# Fitting a helical minibinder to a Ferrovibrio PAS domain protein

A surface that mixes aromatic rings and methionines with charged groups and exposed backbone poses a chemical problem: a binder must cover the greasy parts without leaving buried polar groups unpaired. This site on a PAS domain-containing protein from Ferrovibrio is such a surface.

Target sequence: MTPPFLTFSDLPRVFDGGWRVVRAAERGNDWHPQVRELMYYWMRKCNADGHLPTRQDIDRIELSELLPHMWMLDVTRNPWRFRYRMAGSEFAASTGRTIGNDWYDELRPLAWAANRTRLITTVRDGMPTWRRGAMPVEDDAFEFNGWSEVENLMLPLANDGINVDTILGISLPYRPIDLWEAAPLAAQ

Starting minibinder, 63 residues: MTVKEKAQQIIDKTKANKPPGSDYTLQLLGDALYQGLSNDPASFEDKKKTFLVVIKELADLEQ

Modelled complex:
């Protein structure tokens, strides 16, 4: 089952498209602080003419505290495929995979099934997508091995400012204890 | 209304609604973008450009 995600183009059903990214931002204290930090960073790198940031606008020195949880995918079309360009050590550990420059659909087939639509939507709409919830975990035989609770943000990049060629992402574990601190009765 | 004119309208409203001494939070930006774009008749492409212009300008104010 593909969990729901936020996109600008899915108005008004369950998904408000960019409005859900914006409305999740309205509840800014609900986002993981590092997810918010990358969102603000990406916003500052957008071009004043309404263009997306380029991959070269992303400075690893500026993002050094976030890098362990970050990842980056190159986009190809016809067919839609995504290839890892970078994966931070904490993110890679969370997937159970050694991540080089592998194709997403080959390296993480269950995650691909769960994320394919969202990856494509982020590229097609050229807008951020945000999600909090379960992601499938795969064992050494690429079979289902339970759920991981994750909060993640996918951010489009485009070297020409328009045609998305890269997805910049960050993924953090989502823990019920953080909800208990924000909602005292939620754990009970 | 052009993309730049709409973006400036949203930016101006965001500045006017910002509590003194507070940051340009994602929440304040979200409220302004939702109110400015949700029922706007512009094309999806123009709304996307407007969104990107607004978020860049407000992010620059936030530092």
């Amino acid at each position: 089952m593909t969990p729901p995600f936020l996109t600008f183009s899915d108005l008004p059903r369950v998904f408000d498209g960019g409005w859900r990214v914006v409305r999740a931002a309205e509840r800014g204290n609900d986002w993981h602080p590092q997810v918010r930090e990358l969102m603000y960073y990406w916003m500052r790198k957008c071009n004043a003419d309404g263009h997306l940031p380029t991959r070269q606008d992303i400075d690893r020195i500026e993002l050094s505290e976030l890098l362990p949880h970050m990842w980056m995918l190159d986009v190809t079309r016809n067919p839609w495929r995504f290839r890892y360009r970078m994966a931070g050590s904490e993110f890679a550990a969370s997937t159970g995979r050694t991540i080089g420059n592998d194709w997403y659909d080959e390296l993480r087939p269950l995650a691909w099934a769960a994320n394919r639509t969202r990856l494509i939507t982020t590229v097609r709409d050229g807008m951020p997508t945000w999600r909090r919830g379960a992601m499938p975990v795969e064992d050494d035989a690429f079979e289902f091995n339970g759920w991981s609770e994750v909060e993640n943000l996918m951010l489009p990049l485009a070297n020409d400012g328009i045609n998305v060629d890269t997805i910049l992402g960050i993924s953090l574990p989502y823990r019920p204890i953080d909800l208990w601190e924000a909602a005292p009765l939620a754990a009970q | 209304m052009t993309v730049k004119e709409k973006a400036q309208q949203i930016i101006d409203k965001t500045k006017a609604n910002k509590p003194p001494g507070s940051d340009y939070t994602l929440q304040l930006l979200g409220d302004a973008l939702y109110q400015g774009l949700s029922n706007d008749p512009a094309s999806f492409e123009d709304k996307k450009k407007t969104f990107l212009v607004v978020i860049k300008e407000l992010a620059d104010l936030e530092q």

All structures are modeled, and the binding effects estimated from them have not been tested experimentally.

The binder initially meets the target through helices 2 and 3. Each design mutates the template, meaning the best binder so far, and is compared with it.

## Helix 3 and the surface around target Met43

With I55V/E62N, predicted affinity increases greatly. Valine, one carbon smaller than isoleucine, keeps helix 3 against target Met43 and Cys46 but releases Trp42. The binder shifts, its Phe51 gaining target Trp42 and Pro128 while its Tyr34 leaves target Trp19. In the binder's tail, Asn62 grazes target Tyr40, where glutamate had no stable partner. Better seating may explain the gain, though neither mutation is isolated. Both enter the template.

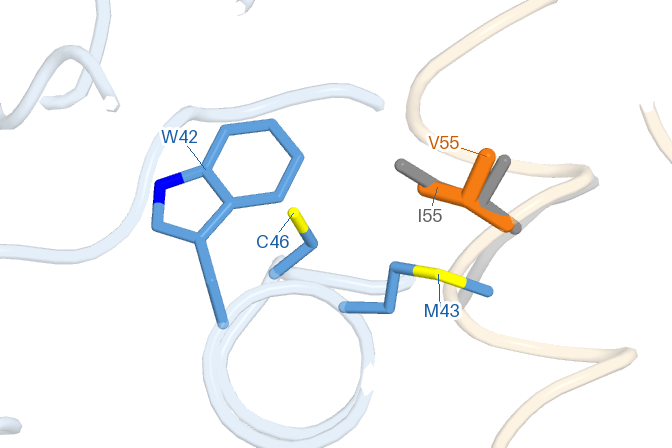
I55V beside target Trp42, Met43 and Cys46, with the old side chain gray, the new one orange and target residues blue. Throughout, dashed lines are the polar contacts of just the one model drawn; the description keeps to bonds found in a majority of the models.

Y34T/F51Y comes out behind in the prediction. On helix 2, position 34 trades contact with target Pro12 for a hydrogen bond to the target's Ala25 backbone as the pose moves. Binder Tyr51 keeps target Trp42 and Met127 but loses Phe8, Leu11 and Pro128. Its hydroxyl may suit this nonpolar patch poorly, although either mutation could be responsible.

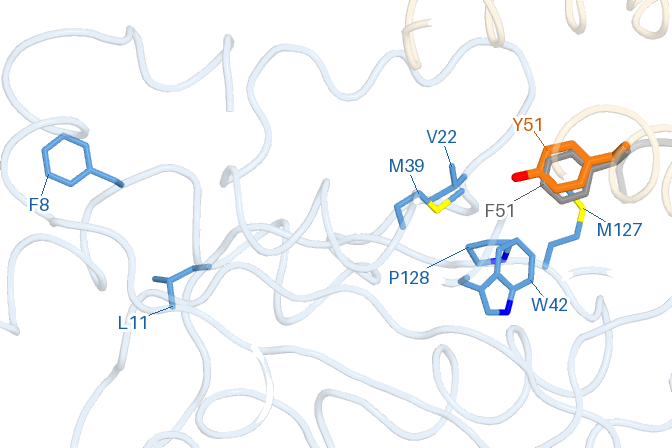
F51Y among target Phe8, Leu11, Trp42, Met127 and Pro128.

K4G/A59L is predicted to be very damaging. On helix 1, Lys4 forms a salt bridge with target Asp49 and a hydrogen bond to the target's Ala48 backbone. Glycine makes neither and tends to loosen helices. On helix 3, Leu59 adds target Tyr40 to alanine's contacts with Met43 and Arg44, so a wider reach there does not guarantee a better design.

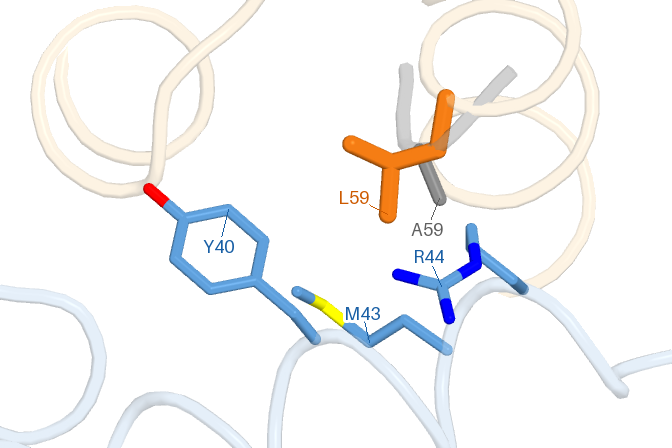
A59L beside target Tyr40, Met43 and Arg44.

## The face of helix 2

L33K underperforms badly in silico. The leucine only brushes target Leu11 and Phe15, yet the lysine variant has no reliable bound arrangement. Placing a charge near these nonpolar side chains may be costly.

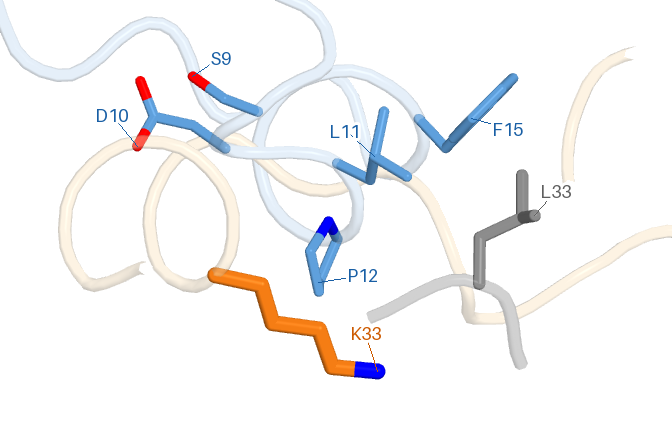
L33K overlaid on the template's pose, near target Leu11, Pro12 and Phe15.

For Y34E/D60E, predicted affinity decreases steeply. In the template, Tyr34 rests against target Pro12, while Asp60 on helix 3 has no lasting partner. The variant's placement is uncertain, so the exchange of an aromatic ring for a charge is only a possible cause.

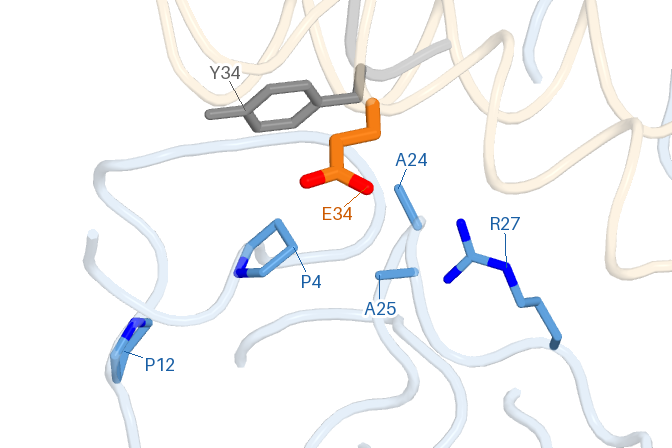
Y34E with target Pro4, Pro12, Ala24, Ala25 and Arg27.

L26M falls far behind in the prediction. Binder Leu26 nestles among target Phe15, Trp31, Arg36, Met39 and Tyr40, and its backbone hydrogen-bonds to that tyrosine. Methionine touches target Ala25, Met39 and Tyr40 and lacks the bond, suggesting that a flexible, unbranched chain cannot reproduce leucine's fit.

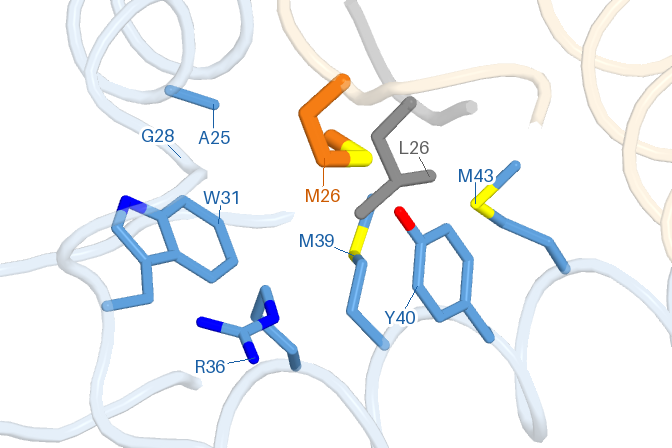
L26M among target Ala25, Trp31, Arg36, Met39 and Tyr40.

L26W/K56A is predicted to do severe damage, and no dependable pose emerges. Tryptophan may be too bulky for leucine's pocket. On helix 3, alanine also removes the lysine that lies against target Arg44 and Cys46 and hydrogen-bonds to the Arg44 backbone. The two effects cannot be separated.

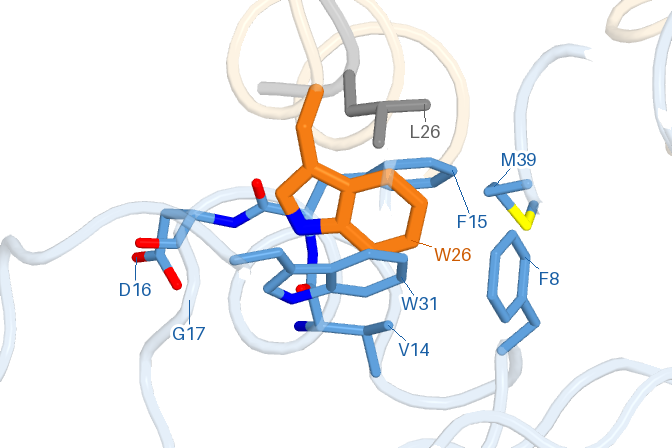
L26W overlaid on the template's pose, near target Phe15, Trp31 and Met39.

## Helix 2 and the target's loops

G30A/V53I comes out ahead in the prediction. Binder Gly30 barely reaches target Leu11 and Phe15, whereas in the shifted pose alanine meets target Val22, Ala25 and Glu26. Binder Gln27 also gains that glutamate. On helix 3, isoleucine firms up valine's glancing contact with target Asp49 and Gly50. Added nonpolar surface and alanine's preference for helices may both help, and the pair is carried forward.

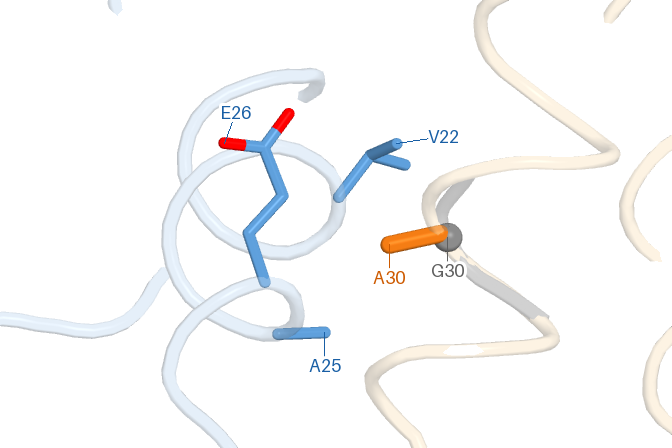
G30A beside target Val22, Ala25 and Glu26, with the earlier binder overlaid on the variant's pose.

With K56H, predicted affinity drops sharply. Histidine retains the hydrogen bond to the target's Arg44 backbone and adds one to its Cys46 backbone, but packing moves from Arg44 toward target Asn47 and Ala48. The binder shifts, and helix 2 loses contacts with target Val22, Ala25 and Glu26. Lysine's long reach may let both helices sit well at once.

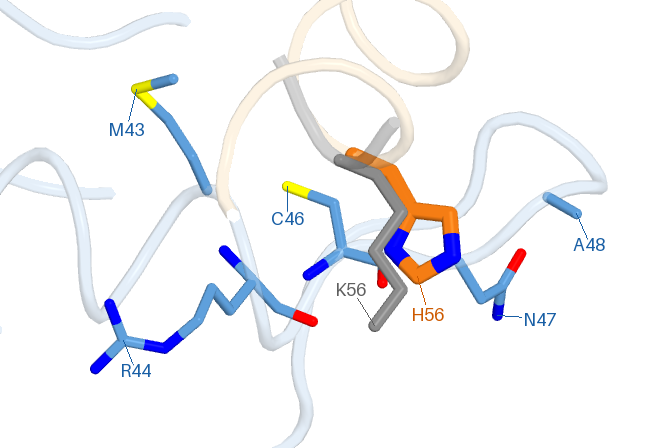
K56H beside target Arg44, Cys46, Asn47 and Ala48.

Q27M/L33S strongly underperforms in silico. Binder Gln27 hydrogen-bonds to the backbone of target Glu26, which methionine's side chain cannot do, while serine removes a leucine that skims target Val22. Either loss might matter, but the variant cannot be placed with confidence.

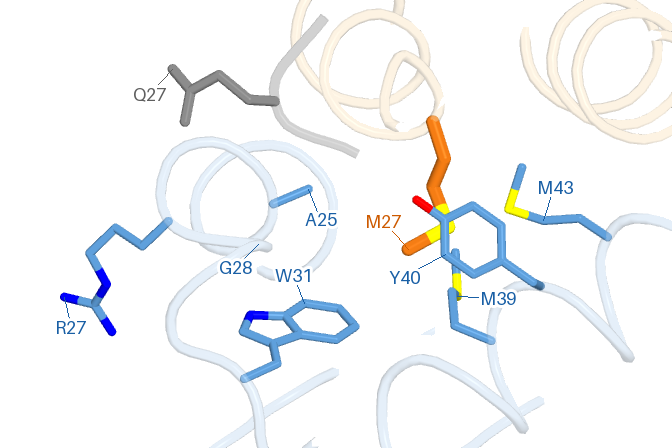
Q27M overlaid on the template's pose, near target Ala25, Arg27 and Gly28.

The prediction puts K47L/I53T, both on helix 3, far behind the template. Binder Lys47 has no persistent target contact, while Ile53 lies against target Asp49 and Gly50. The smaller, polar threonine may weaken that packing, but without a trustworthy pose the cause stays open.

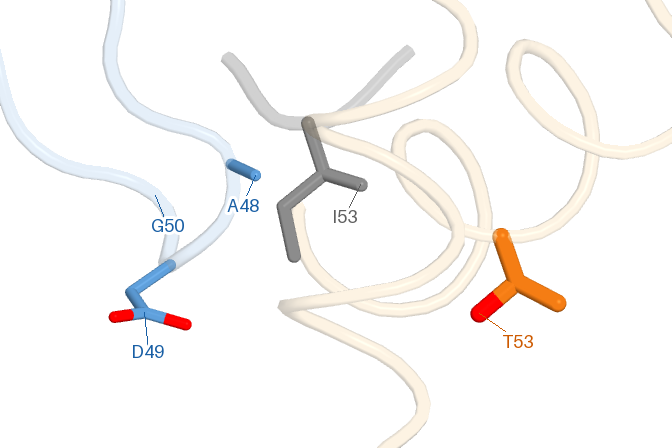
I53T overlaid on the template's pose, beside target Ala48, Asp49 and Gly50.

## The pocket by target Tyr40 and its surroundings

L26F is predicted to be highly damaging. Phenylalanine preserves contact with target Trp31, Met39 and Tyr40, including the backbone hydrogen bond, but loses target Ala25, Gly28 and Arg36. Keeping that bond therefore seems insufficient without a matching side-chain shape.

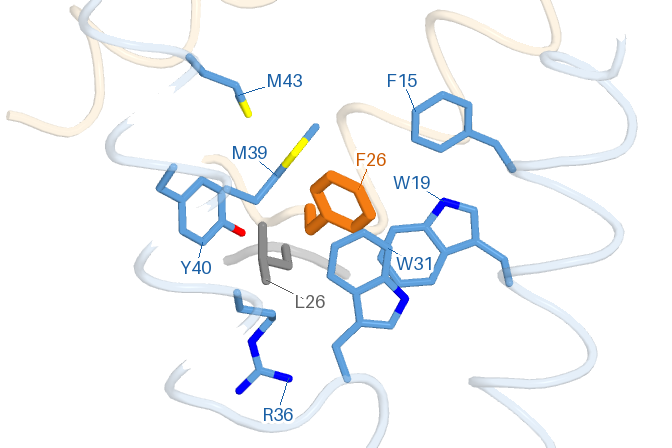
L26F among target Trp31, Arg36, Met39 and Tyr40.

On the current template, L26M brings a large decrease in predicted affinity. Methionine holds target Met39 and Tyr40 and reaches Trp19, but gives up leucine's other contacts and the hydrogen bond. The pose moves, pulling binder Ala30 off its partners.

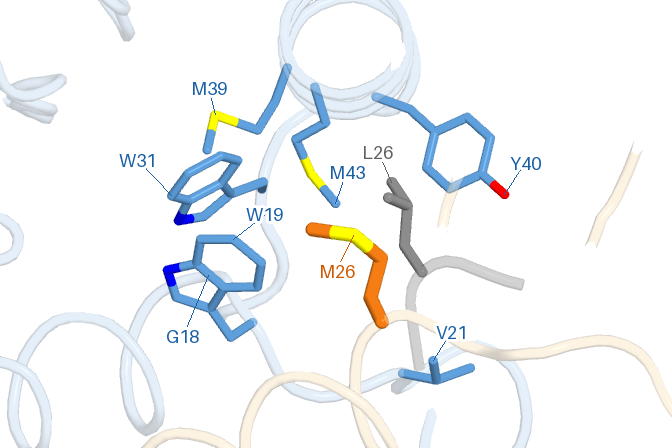
L26M among target Trp19, Trp31, Met39 and Tyr40.

F44L/I53V underperforms by a wide margin in silico. On helix 3, Phe44 leans on target Asp125, whereas leucine finds no steady partner. Binder Val53 again only skims the target loop from Ala48 to Gly50. Trimming both side chains may unseat the binder, since helix 2 loses contacts too.

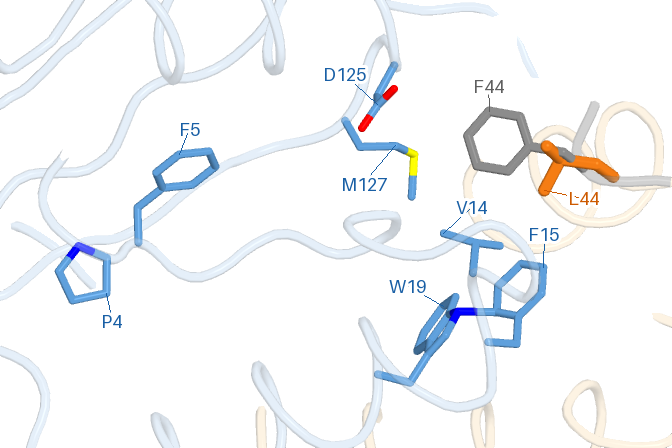
F44L with target Phe15, Trp19, Asp125 and Met127.

L29I, on helix 2, is predicted to be advantageous. Isoleucine branches nearer the backbone and touches target Met43 more lightly than leucine does, so the benefit probably comes from the accompanying shift. Binder Leu26 gains target Met43, binder Phe51 gains target Trp19, and the backbone of binder Tyr24 hydrogen-bonds to target Tyr40. Some contacts with target Ala25, Glu26 and Gly28 are lost. This design becomes the template.

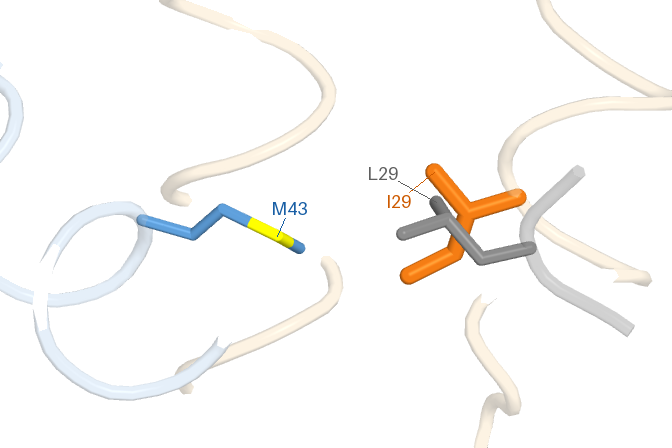
L29I beside target Met43.

L26Y comes out far behind in the prediction. The pose changes, with tyrosine keeping target Trp31, Met39 and Met43 but losing Arg36 and Tyr40, hydrogen bond included. Its rigid ring probably fits poorly in the space leucine fills.

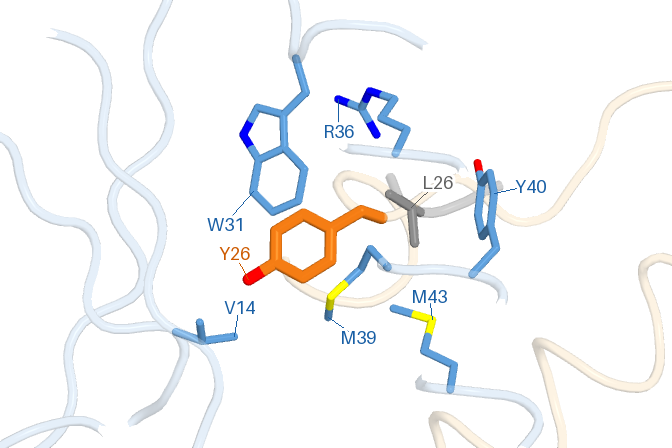
L26Y among target Trp31, Arg36, Met39, Tyr40 and Met43.

## The whole interface

The best design is L29I/G30A/V53I/I55V/E62N. It far outperforms the starting binder in silico, and its interface is modeled with confidence.

Final sequence: MTVKEKAQQIIDKTKANKPPGSDYTLQLIADALYQGLSNDPASFEDKKKTFLIVVKELADLNQ

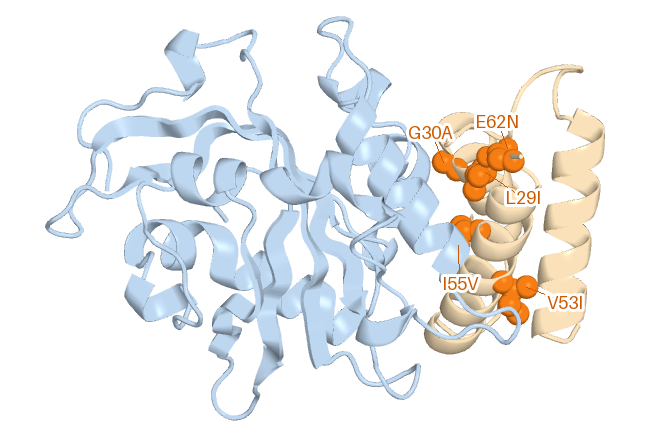
The final complex, with the target pale blue, the binder pale orange and side chains that differ from the start as orange spheres.

On binder helix 2, the predictions favor leucine at 26, enclosed by target Trp31, Arg36, Met39, Tyr40 and Met43, with isoleucine at 29 and alanine at 30. On helix 3, the favored design uses Phe51 and Leu52 to cover target Trp42, compact Val55 and Ala59 against target Met43, and Phe44 and Ile53 against target Asp125 and Asp49, respectively. Binder lysines supply polar links: Lys4 to target Asp49, and Lys48 and Lys56 to the backbones of target Asp125 and Arg44.

Single mutations give the firmest guidance, and the other preferences rest on paired changes or modeled contacts alone. The predictions argue against methionine or aromatic rings at binder position 26, lysine at 33 and histidine at 56. Overall, they favor closely fitting nonpolar side chains, flanked by long polar ones that can reach the target's backbone.